The target is a transcriptional regulator of the Lrp/AsnC family, from the TACK group of archaea; the chain shown may be only one domain of it. Proteins of this family switch genes on or off, often in response to amino acids. All structures and outcomes described here are computed by a prediction model, and none has been measured in the laboratory.

Target sequence: MVVKAYILVTLTPGSERKVCRKIAENEEVVEVSELYGEYDALLQVRVSNLRELDTFITDKIRSLPDVYLTSTMIVAKQYKGDR

The binder is a nanobody, a single antibody domain that reaches its target mainly through three loops, CDR1, CDR2 and CDR3. Its residues are numbered sequentially along the chain shown.

Starting binder sequence: QVQLVESGGGLVQAGDSLRLSCAASGRPFSGSRDGWFRQALGKEREFVAVIFVRSGRTYYTDSVKGRFTISRDNAKNTVYLQMNSLKPEDTAVYYCARWQTLTDDNGRPVKKAVYWGQGTQVTVSS

Computed backbone of the complex, before any changes:
């Protein structure tokens, strides 16, 4: 009963290190990667259910003033990982 | 190398409209997005609007949604912010920004650069 998701975020320019380190402090976050290209970071997240995912995004990610866009992708199936 | 210049700011009354322009000069390059930020006196710079260059998708901060429109003229390499129904709360210096991913000779990304304009003042009196 684990929900895995990837969240793309955009950040205020110059805030990437500060915000990514803050996001990484959350237990729901498995990994934070800074990106080249259209988005600024990719979050890998694990929670118990979809309600917890929505709560996490609202309370811990979108609450940050330097985060101005999030795009959430929920994992349907994983290959090559331990499932 | 990339130089951004904002124009179109000014002093207006509440309810008025303004159109900001942001022209990029120098060598053409592939960017990933263009955006507008603003900074009111005594406050941090805040996000206003962004346009993703390839998809044309746009996003806005909640306080301007429905009133402001970001657009891009690819031929002129220019980004616009149409600001309608202006409010005193919109008073700020407006900055355009452009994200560029720099690549090596094989097209591999090696650096992300963000270029800012110098800012244009928008003042909305009640």
């Amino acid at each position: 009963m684990v929900v895995k998701a990837y969240i793309l975020v955009t950040l205020t320019p110059g805030s990437e290190r500060k915000v990514c380190r803050k996001i990484a402090e959350n237990e729901e976050v498995v990994e934070v990667s800074e990106l080249y290209g259209e988005y600024d970071a990719l979050l890998q997240v694990r929670v118990s259910n979809l309600r917890e995912l929505d709560t996490f995004i609202t309370d811990k990610i979108r609450s940050l003033p330097d985060v101005y866009l999030t795009s959430t992708m929920i994992v349907a199936k994983q290959y090559k990982g331990d499932r | 190398q990339v130089q951004l210049v904002e124009s179109g700011g000014g002093l207006v009354q509440a309810g008025d409209s303004l159109r900001l322009s942001c022209a990029a000069s120098g060598r053409p390059f592939s960017g990933s997005r263009d955006g507008w930020f603003r900074q009111a006196l005594g406050k941090e710079r805040e996000f206003v609007a962004v346009i993703f260059v390839r998809s044309g998708r746009t996003y806005y901060t909640d306080s301007v949604k429905g009133r402001f429109t970001i657009s891009r003229d690819n031929a002129k390499n220019t980004v616009y912010l149409q600001m309608n129904s202006l409010k005193p709360e919109d008073t700020a210096v407006y900055y355009c920004a452009r994200w560029q991913t720099l690549t090596d000779d094989n097209g591999r990304p090696v650096k992300k650069a963000v270029y800012w304009g110098q800012g244009t003042q928008v003042t909305v009196s009640s």

The site on the target combines strands and loops. Pro13, Tyr36, Tyr68 and Leu69 offer greasy or aromatic surface, while Glu34, Glu38 and Asp40 bring negative charge. In the starting model, the binder's Arg33 (CDR1) and Lys112 (CDR3) both form salt bridges with target Asp40. The binder's framework residues Phe37, Phe47 and Trp116 cover target Pro13 and Tyr68 between them. This starting design is the first baseline.

The first candidate carries two changes, phenylalanine 52 to tyrosine in CDR2 and valine 114 to histidine in CDR3. Phe52 lies against target Glu38, Tyr39 and Leu69; Val114 rests on target Pro13. Phenylalanine 52 to tyrosine with valine 114 to histidine, against the baseline: predicted better, so the pair becomes the new baseline. Tyr52 now hydrogen-bonds to the backbone of target Glu38, and His114 adds hydrogen bonds to target Glu16 and the backbone of Gly14. Polar groups probably suit this mixed surface, though the two contributions cannot be separated.

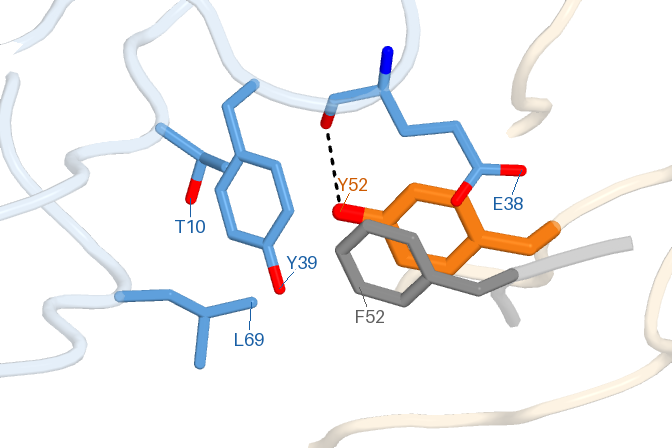
Phenylalanine 52 to tyrosine near target Thr10, Glu38, Tyr39 and Leu69, with the old side chain in gray, the new one in orange and the target's residues in blue. The close-ups each come from a single predicted structure, whose polar contacts are dashed; the description keeps to bonds found in a majority of the models.

The next candidate changes arginine 54 to serine in CDR2 and threonine 101 to aspartate in CDR3. Arg54 has no steady contact with the target, while Thr101 lies against target Tyr36. When it comes to these two changes together, predicted binding gets better, and both are carried forward. Asp101 keeps Tyr36 and adds a hydrogen bond to the backbone of target Gly37, a plausible source of the gain. Ser54 still touches nothing steadily, and its share is unknown.

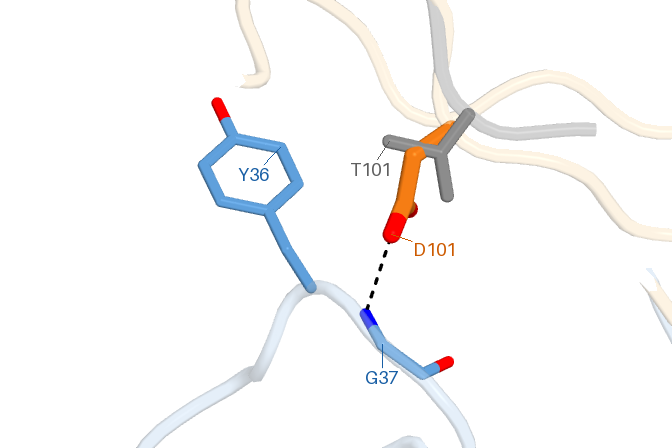
Threonine 101 to aspartate beside target Tyr36 and Gly37.

Another candidate returns tyrosine 52 to phenylalanine and turns histidine 114 into aspartate. Tyr52 holds the backbone of target Glu38 and packs against that residue; His114 sits on target Pro13 and Gly14. Here the pair lowers predicted binding, and the baseline stands. Phe52 regains target Leu69 but loses its hydrogen bond, and Asp114 keeps only Pro13. The lost polar contact may contribute, but the aspartate could be equally to blame.

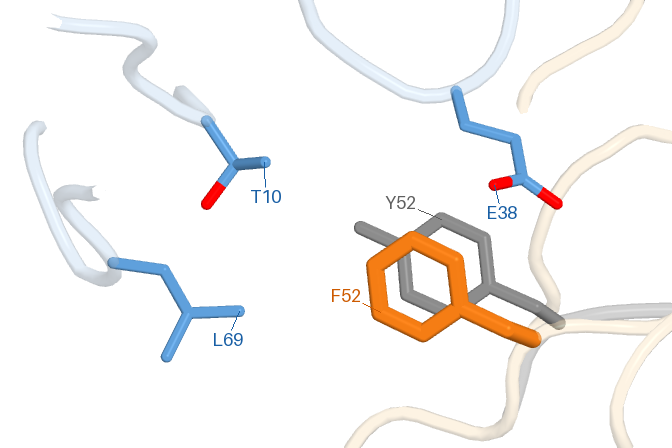
Tyrosine 52 to phenylalanine near target Thr10, Glu38 and Leu69.

Three changes come next: tyrosine 59 to arginine in CDR2, and aspartate 101 to asparagine and lysine 112 to arginine in CDR3. Tyr59 covers target Leu69. Asp101 contacts Tyr36 and the backbone of Gly37, and Lys112 packs on Tyr36, hydrogen-bonds to the backbone of Leu35 and pairs with Asp40. The expected effect of the trio on binding is negative, and the baseline is kept. Arg112 actually gains salt bridges with target Glu16 and Glu34, but Asn101 loses Gly37, and Tyr52 loses its hydrogen bond to Glu38. The added charge pairs evidently do not make up for the rest in the model.

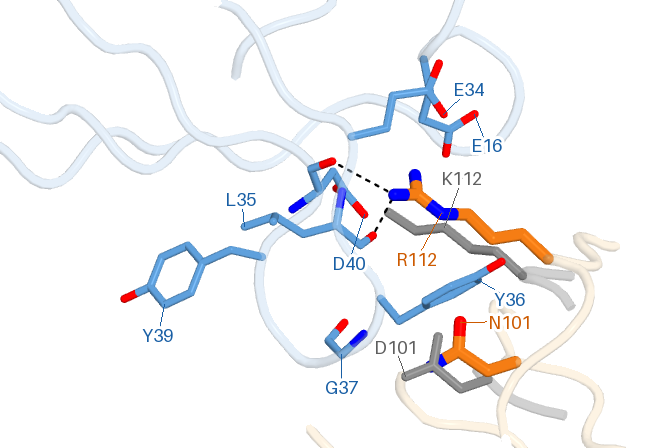
Lysine 112 to arginine and aspartate 101 to asparagine, with target Glu16, Glu34, Leu35, Tyr36, Gly37, Tyr39 and Asp40.

The following candidate has a single change, tyrosine 59 to methionine, at the CDR2 position that packs on target Leu69. Tyrosine 59 to methionine, against the baseline: predicted worse, and not adopted. Met59 still packs on Leu69, so the contacts alone do not explain the loss. An aromatic ring may simply suit this spot better than a flexible chain.

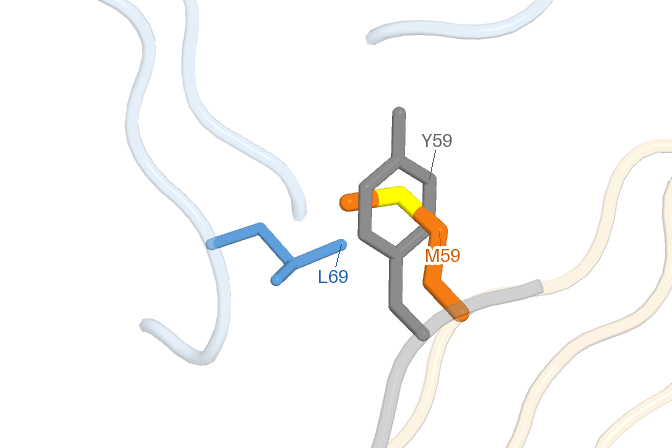
Tyrosine 59 to methionine over target Leu69.

Alanine 113 to glutamate is tested alone. Ala113 is in CDR3, between two contacting residues, but has no steady contact of its own. With this change, predicted binding gets better, and Glu113 joins the baseline. The new side chain also touches nothing steadily. Around it, the binder's Ser32 gains contacts with target Gly37 and Glu38, while Lys112 exchanges its salt bridge with Asp40 for packing on Glu34. These mixed shifts do not clearly account for the gain.

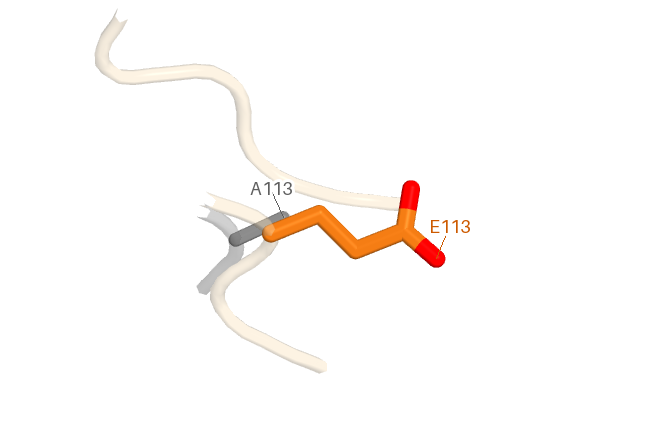
Alanine 113 to glutamate, with no target residue close enough to be drawn.

Two positions earlier in CDR3, lysine 111 is changed to arginine. Lys111 only grazes target Tyr36. This change keeps predicted binding steady, and the baseline is left as it is. Arg111 grazes the same tyrosine, and both side chains are long and positively charged, so little difference would be expected.

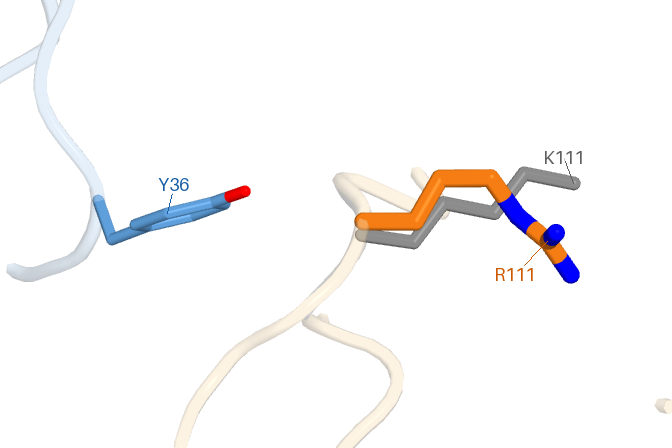
Lysine 111 to arginine near target Tyr36.

A further candidate combines tyrosine 52 to glycine, aspartate 101 to asparagine and histidine 114 to tyrosine. Tyr52 and Asp101 hold the backbones of target Glu38 and Gly37 respectively, and His114 packs on Pro13 and hydrogen-bonds to Glu16. The effect of the three on predicted binding is strongly negative, and they are dropped. Gly52 and Asn101 scarcely reach the target, whereas Tyr114 keeps Glu16 and spreads over Pro13 and Gly14. Glycine has no side chain to replace the tyrosine's contacts, a likely part of the loss, although the trio was not split.

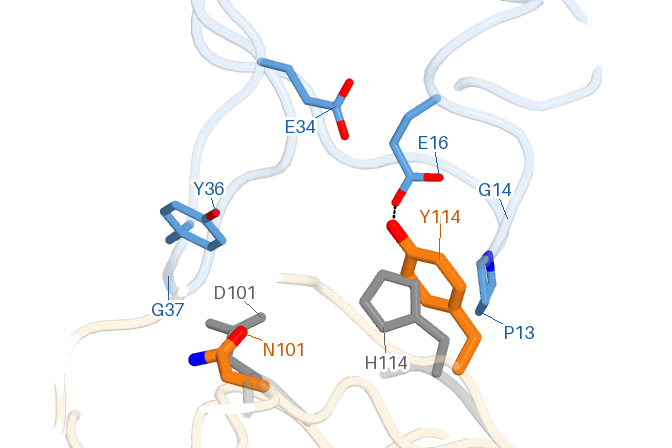
Histidine 114 to tyrosine and aspartate 101 to asparagine, with target Pro13, Gly14, Glu16, Glu34, Tyr36 and Gly37.

Now glycine 31 becomes aspartate in CDR1 and valine 53 becomes leucine in CDR2. Neither original residue has a steady contact with the target. Glycine 31 to aspartate with valine 53 to leucine, against the baseline: predicted worse, so neither is retained. The new residues make no steady contact either. Nearby Ser32 loses its contacts with target Gly37 and Glu38, while Lys112 regains Asp40. One possibility is that the changes disturb the loops indirectly, but the contacts do not settle it.

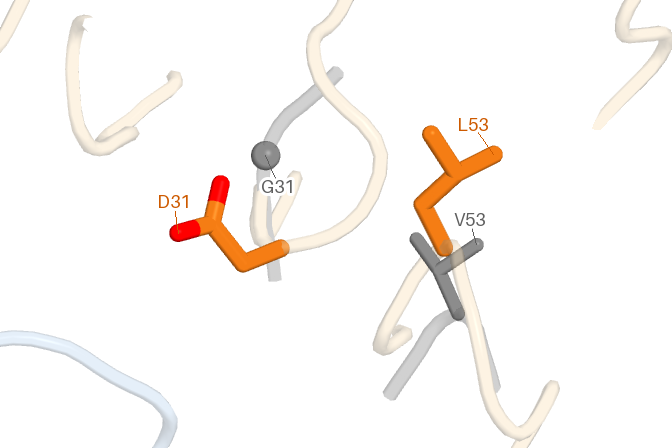
Glycine 31 to aspartate and valine 53 to leucine, with no target residue close enough to be drawn.

The next candidate changes phenylalanine 29 to serine in CDR1, and glutamine 100 to glycine and lysine 111 to arginine in CDR3. Phe29 and Gln100 have no steady target contact, and Lys111 only brushes Tyr36. As for this trio, predicted binding gets better, and all three enter the baseline. The replacements add no steady contacts themselves. Lys112 recovers its salt bridge with target Asp40 and His114 its packing on Gly14, but Ser32 gives up Gly37 and Glu38. Arginine 111 was neutral alone in the earlier baseline; the contacts do not show which change, or combination, brings the gain.

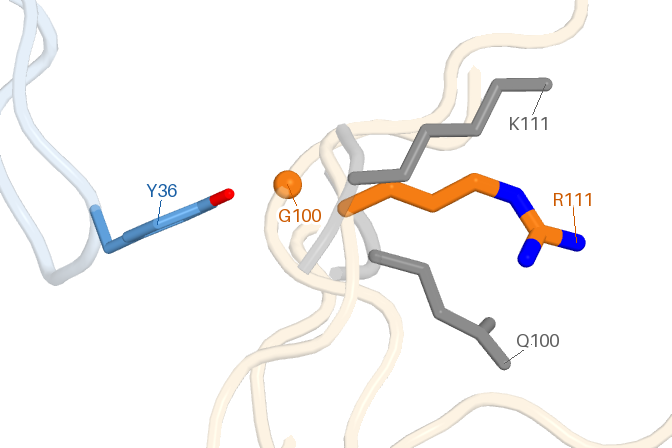
Lysine 111 to arginine and glutamine 100 to glycine near target Tyr36.

Aspartate 101 to tyrosine is then tried alone. In CDR3, Asp101 packs on target Tyr36 and hydrogen-bonds to the backbone of Gly37. Here the change lowers predicted binding, and aspartate stays. Tyr101 keeps Tyr36 but not its bond to Gly37. Ser32 and Arg33 pick up Gly37 instead, while Arg33 releases the backbone of Glu38. The small, charged aspartate probably fits better here than a bulky ring.

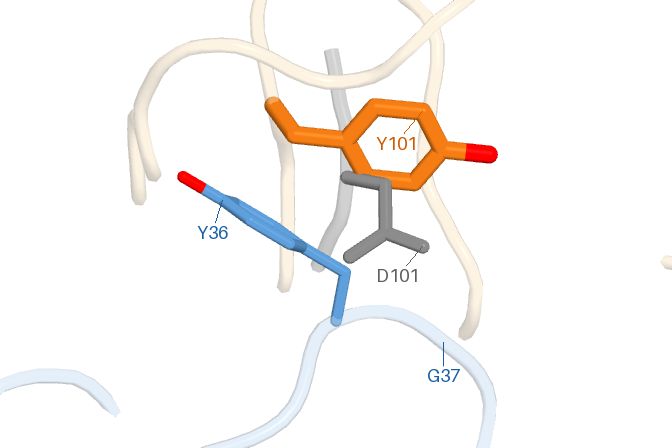
Aspartate 101 to tyrosine beside target Tyr36 and Gly37.

Another single change turns lysine 112 into alanine. This CDR3 lysine packs on target Tyr36, hydrogen-bonds to the backbone of Leu35 and forms a salt bridge with Asp40. The effect on predicted binding is strongly negative, and the change is rejected. Ala112 has no steady target contact. Arg111 now packs on Tyr36, but does not compensate. Losing a long, positive side chain from an acidic patch is a likely cause.

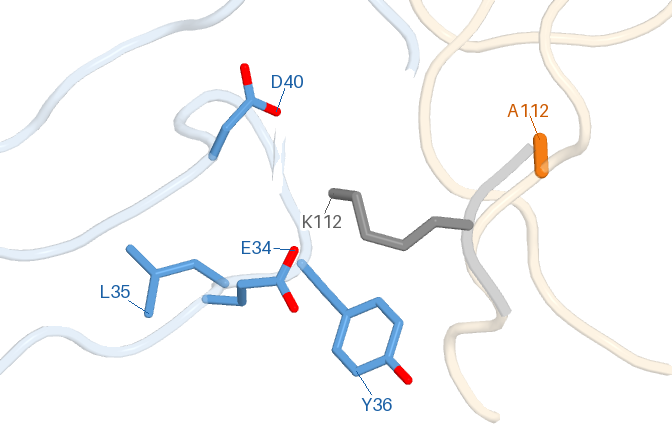
Lysine 112 to alanine, with target Glu34, Leu35, Tyr36 and Asp40.

Next come serine 55 to valine in CDR2, and tryptophan 99 to tyrosine and histidine 114 to tyrosine in CDR3. Ser55 just grazes target Glu38, Trp99 packs on Pro13, and His114 covers Pro13 and Gly14. The three together, against the baseline: predicted far worse, and set aside. Tyr99 gains hydrogen bonds to target Glu16 and Asp40, and Tyr114 holds the same residues as the histidine did. More polar contacts therefore do not rescue this candidate; the smaller ring at 99 may be a poorer cover for Pro13.

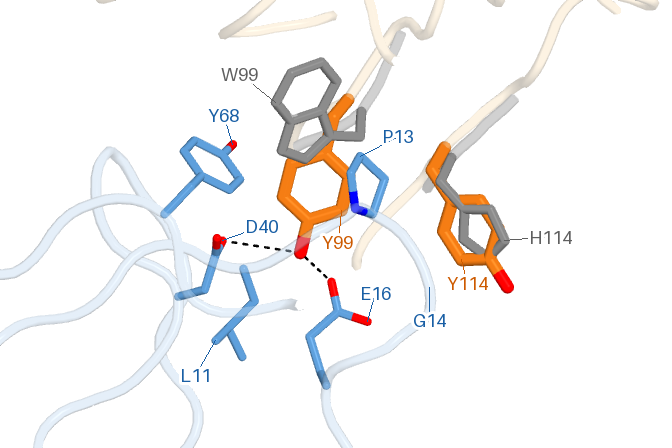
Tryptophan 99 to tyrosine and histidine 114 to tyrosine, with target Leu11, Pro13, Gly14, Glu16, Asp40 and Tyr68.

Arginine 33 to tyrosine in CDR1 is paired with aspartate 101 to leucine in CDR3. Arg33 hydrogen-bonds to the backbone of target Glu38 and forms a salt bridge with Asp40; Asp101 contacts Tyr36 and the backbone of Gly37. With these two changes, predicted binding gets far worse, and the baseline remains. Tyr33 barely meets Gly37, Glu38 and Asp40, and Leu101 keeps only Tyr36. Removing the positive charge opposite Asp40 probably hurts, though leucine may share the blame.

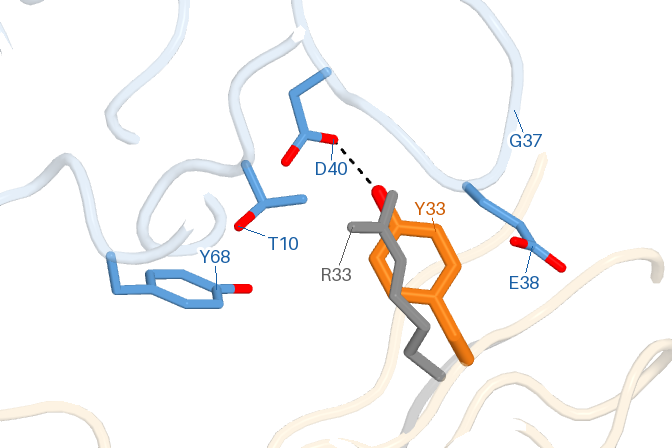
Arginine 33 to tyrosine, with target Thr10, Gly37, Glu38, Asp40 and Tyr68.

Tyrosine 52 to alanine follows, alone. The CDR2 tyrosine packs on target Glu38 and hydrogen-bonds to its backbone. This change sharply lowers predicted binding, and tyrosine is kept. Ala52 still packs on Glu38 but cannot make the side-chain hydrogen bond. Arg33 and Lys112 gain contacts with Glu38 and Glu34, without offsetting the loss of the large aromatic side chain.

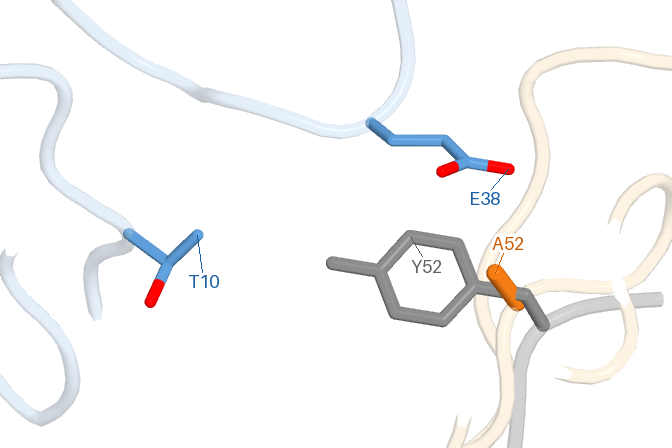
Tyrosine 52 to alanine near target Thr10 and Glu38.

The last candidate changes arginine 111 to glutamate and lysine 112 to glycine, both in CDR3. Arg111 grazes target Tyr36, while Lys112 holds Leu35, Tyr36 and Asp40. The effect of the pair on predicted binding is strongly negative, and the baseline is unchanged. Neither new residue has a steady target contact, and Asp101 also loses Tyr36 and Gly37. Replacing two positive residues with a negative and a neutral one probably suits this acidic surface badly.

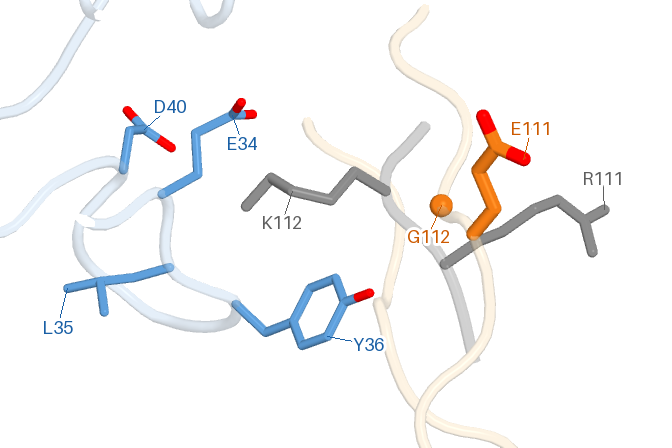
Lysine 112 to glycine and arginine 111 to glutamate, with target Glu34, Leu35, Tyr36 and Asp40.

The best design overall is therefore the candidate that brought in Ser29, Gly100 and Arg111, on top of the earlier gains. It is predicted to bind far better than the starting design, and its modelled interface is confident.

Final binder sequence: QVQLVESGGGLVQAGDSLRLSCAASGRPSSGSRDGWFRQALGKEREFVAVIYVSSGRTYYTDSVKGRFTISRDNAKNTVYLQMNSLKPEDTAVYYCARWGDLTDDNGRPVRKEHYWGQGTQVTVSS

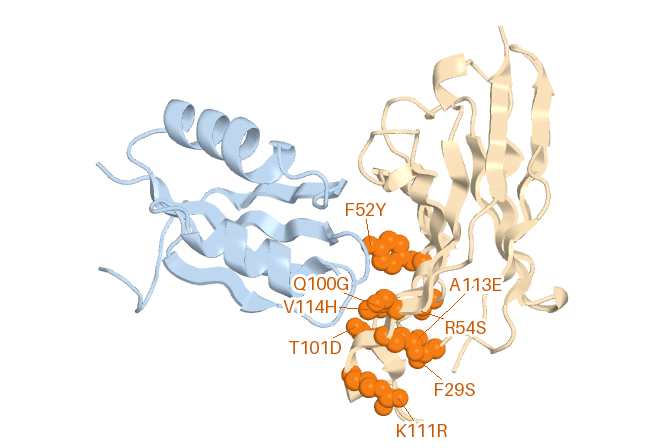
The whole final complex, with the target in pale blue, the binder in pale orange and the side chains that differ from the start as orange spheres.

What this target wants, according to the predictions, is a binder that joins aromatic cover to well-placed charge. Position 112 favors lysine, a long positive side chain facing target Asp40: alanine alone costs a great deal, and glycine and arginine appear only in losing combinations. Position 33 likewise seems to want arginine, though its one replacement was tested alongside another change.

Position 52 favors tyrosine. Its large side chain matters clearly, since alanine alone is far worse; the value of its hydroxyl over phenylalanine is less certain, because position 114 changed each time. Position 59 also favors tyrosine over target Leu69, with methionine worse alone and arginine worse in company. At 101, aspartate is preferred to tyrosine, while threonine, asparagine and leucine were compared only in combinations. Tryptophan 99 and histidine 114 suit the surface around target Pro13 in the best model, but their replacements were never isolated. The framework residues Phe37, Phe47 and Trp116 add greasy cover over target Pro13 and Tyr68 and were not varied.

Positions without steady contacts matter too: glutamate 113 helps for reasons the contacts do not reveal, and lysine and arginine are interchangeable at 111 in the one direct comparison. The predictions favor avoiding short side chains at 52 and 112, and not trading an established contact for a larger number of new ones.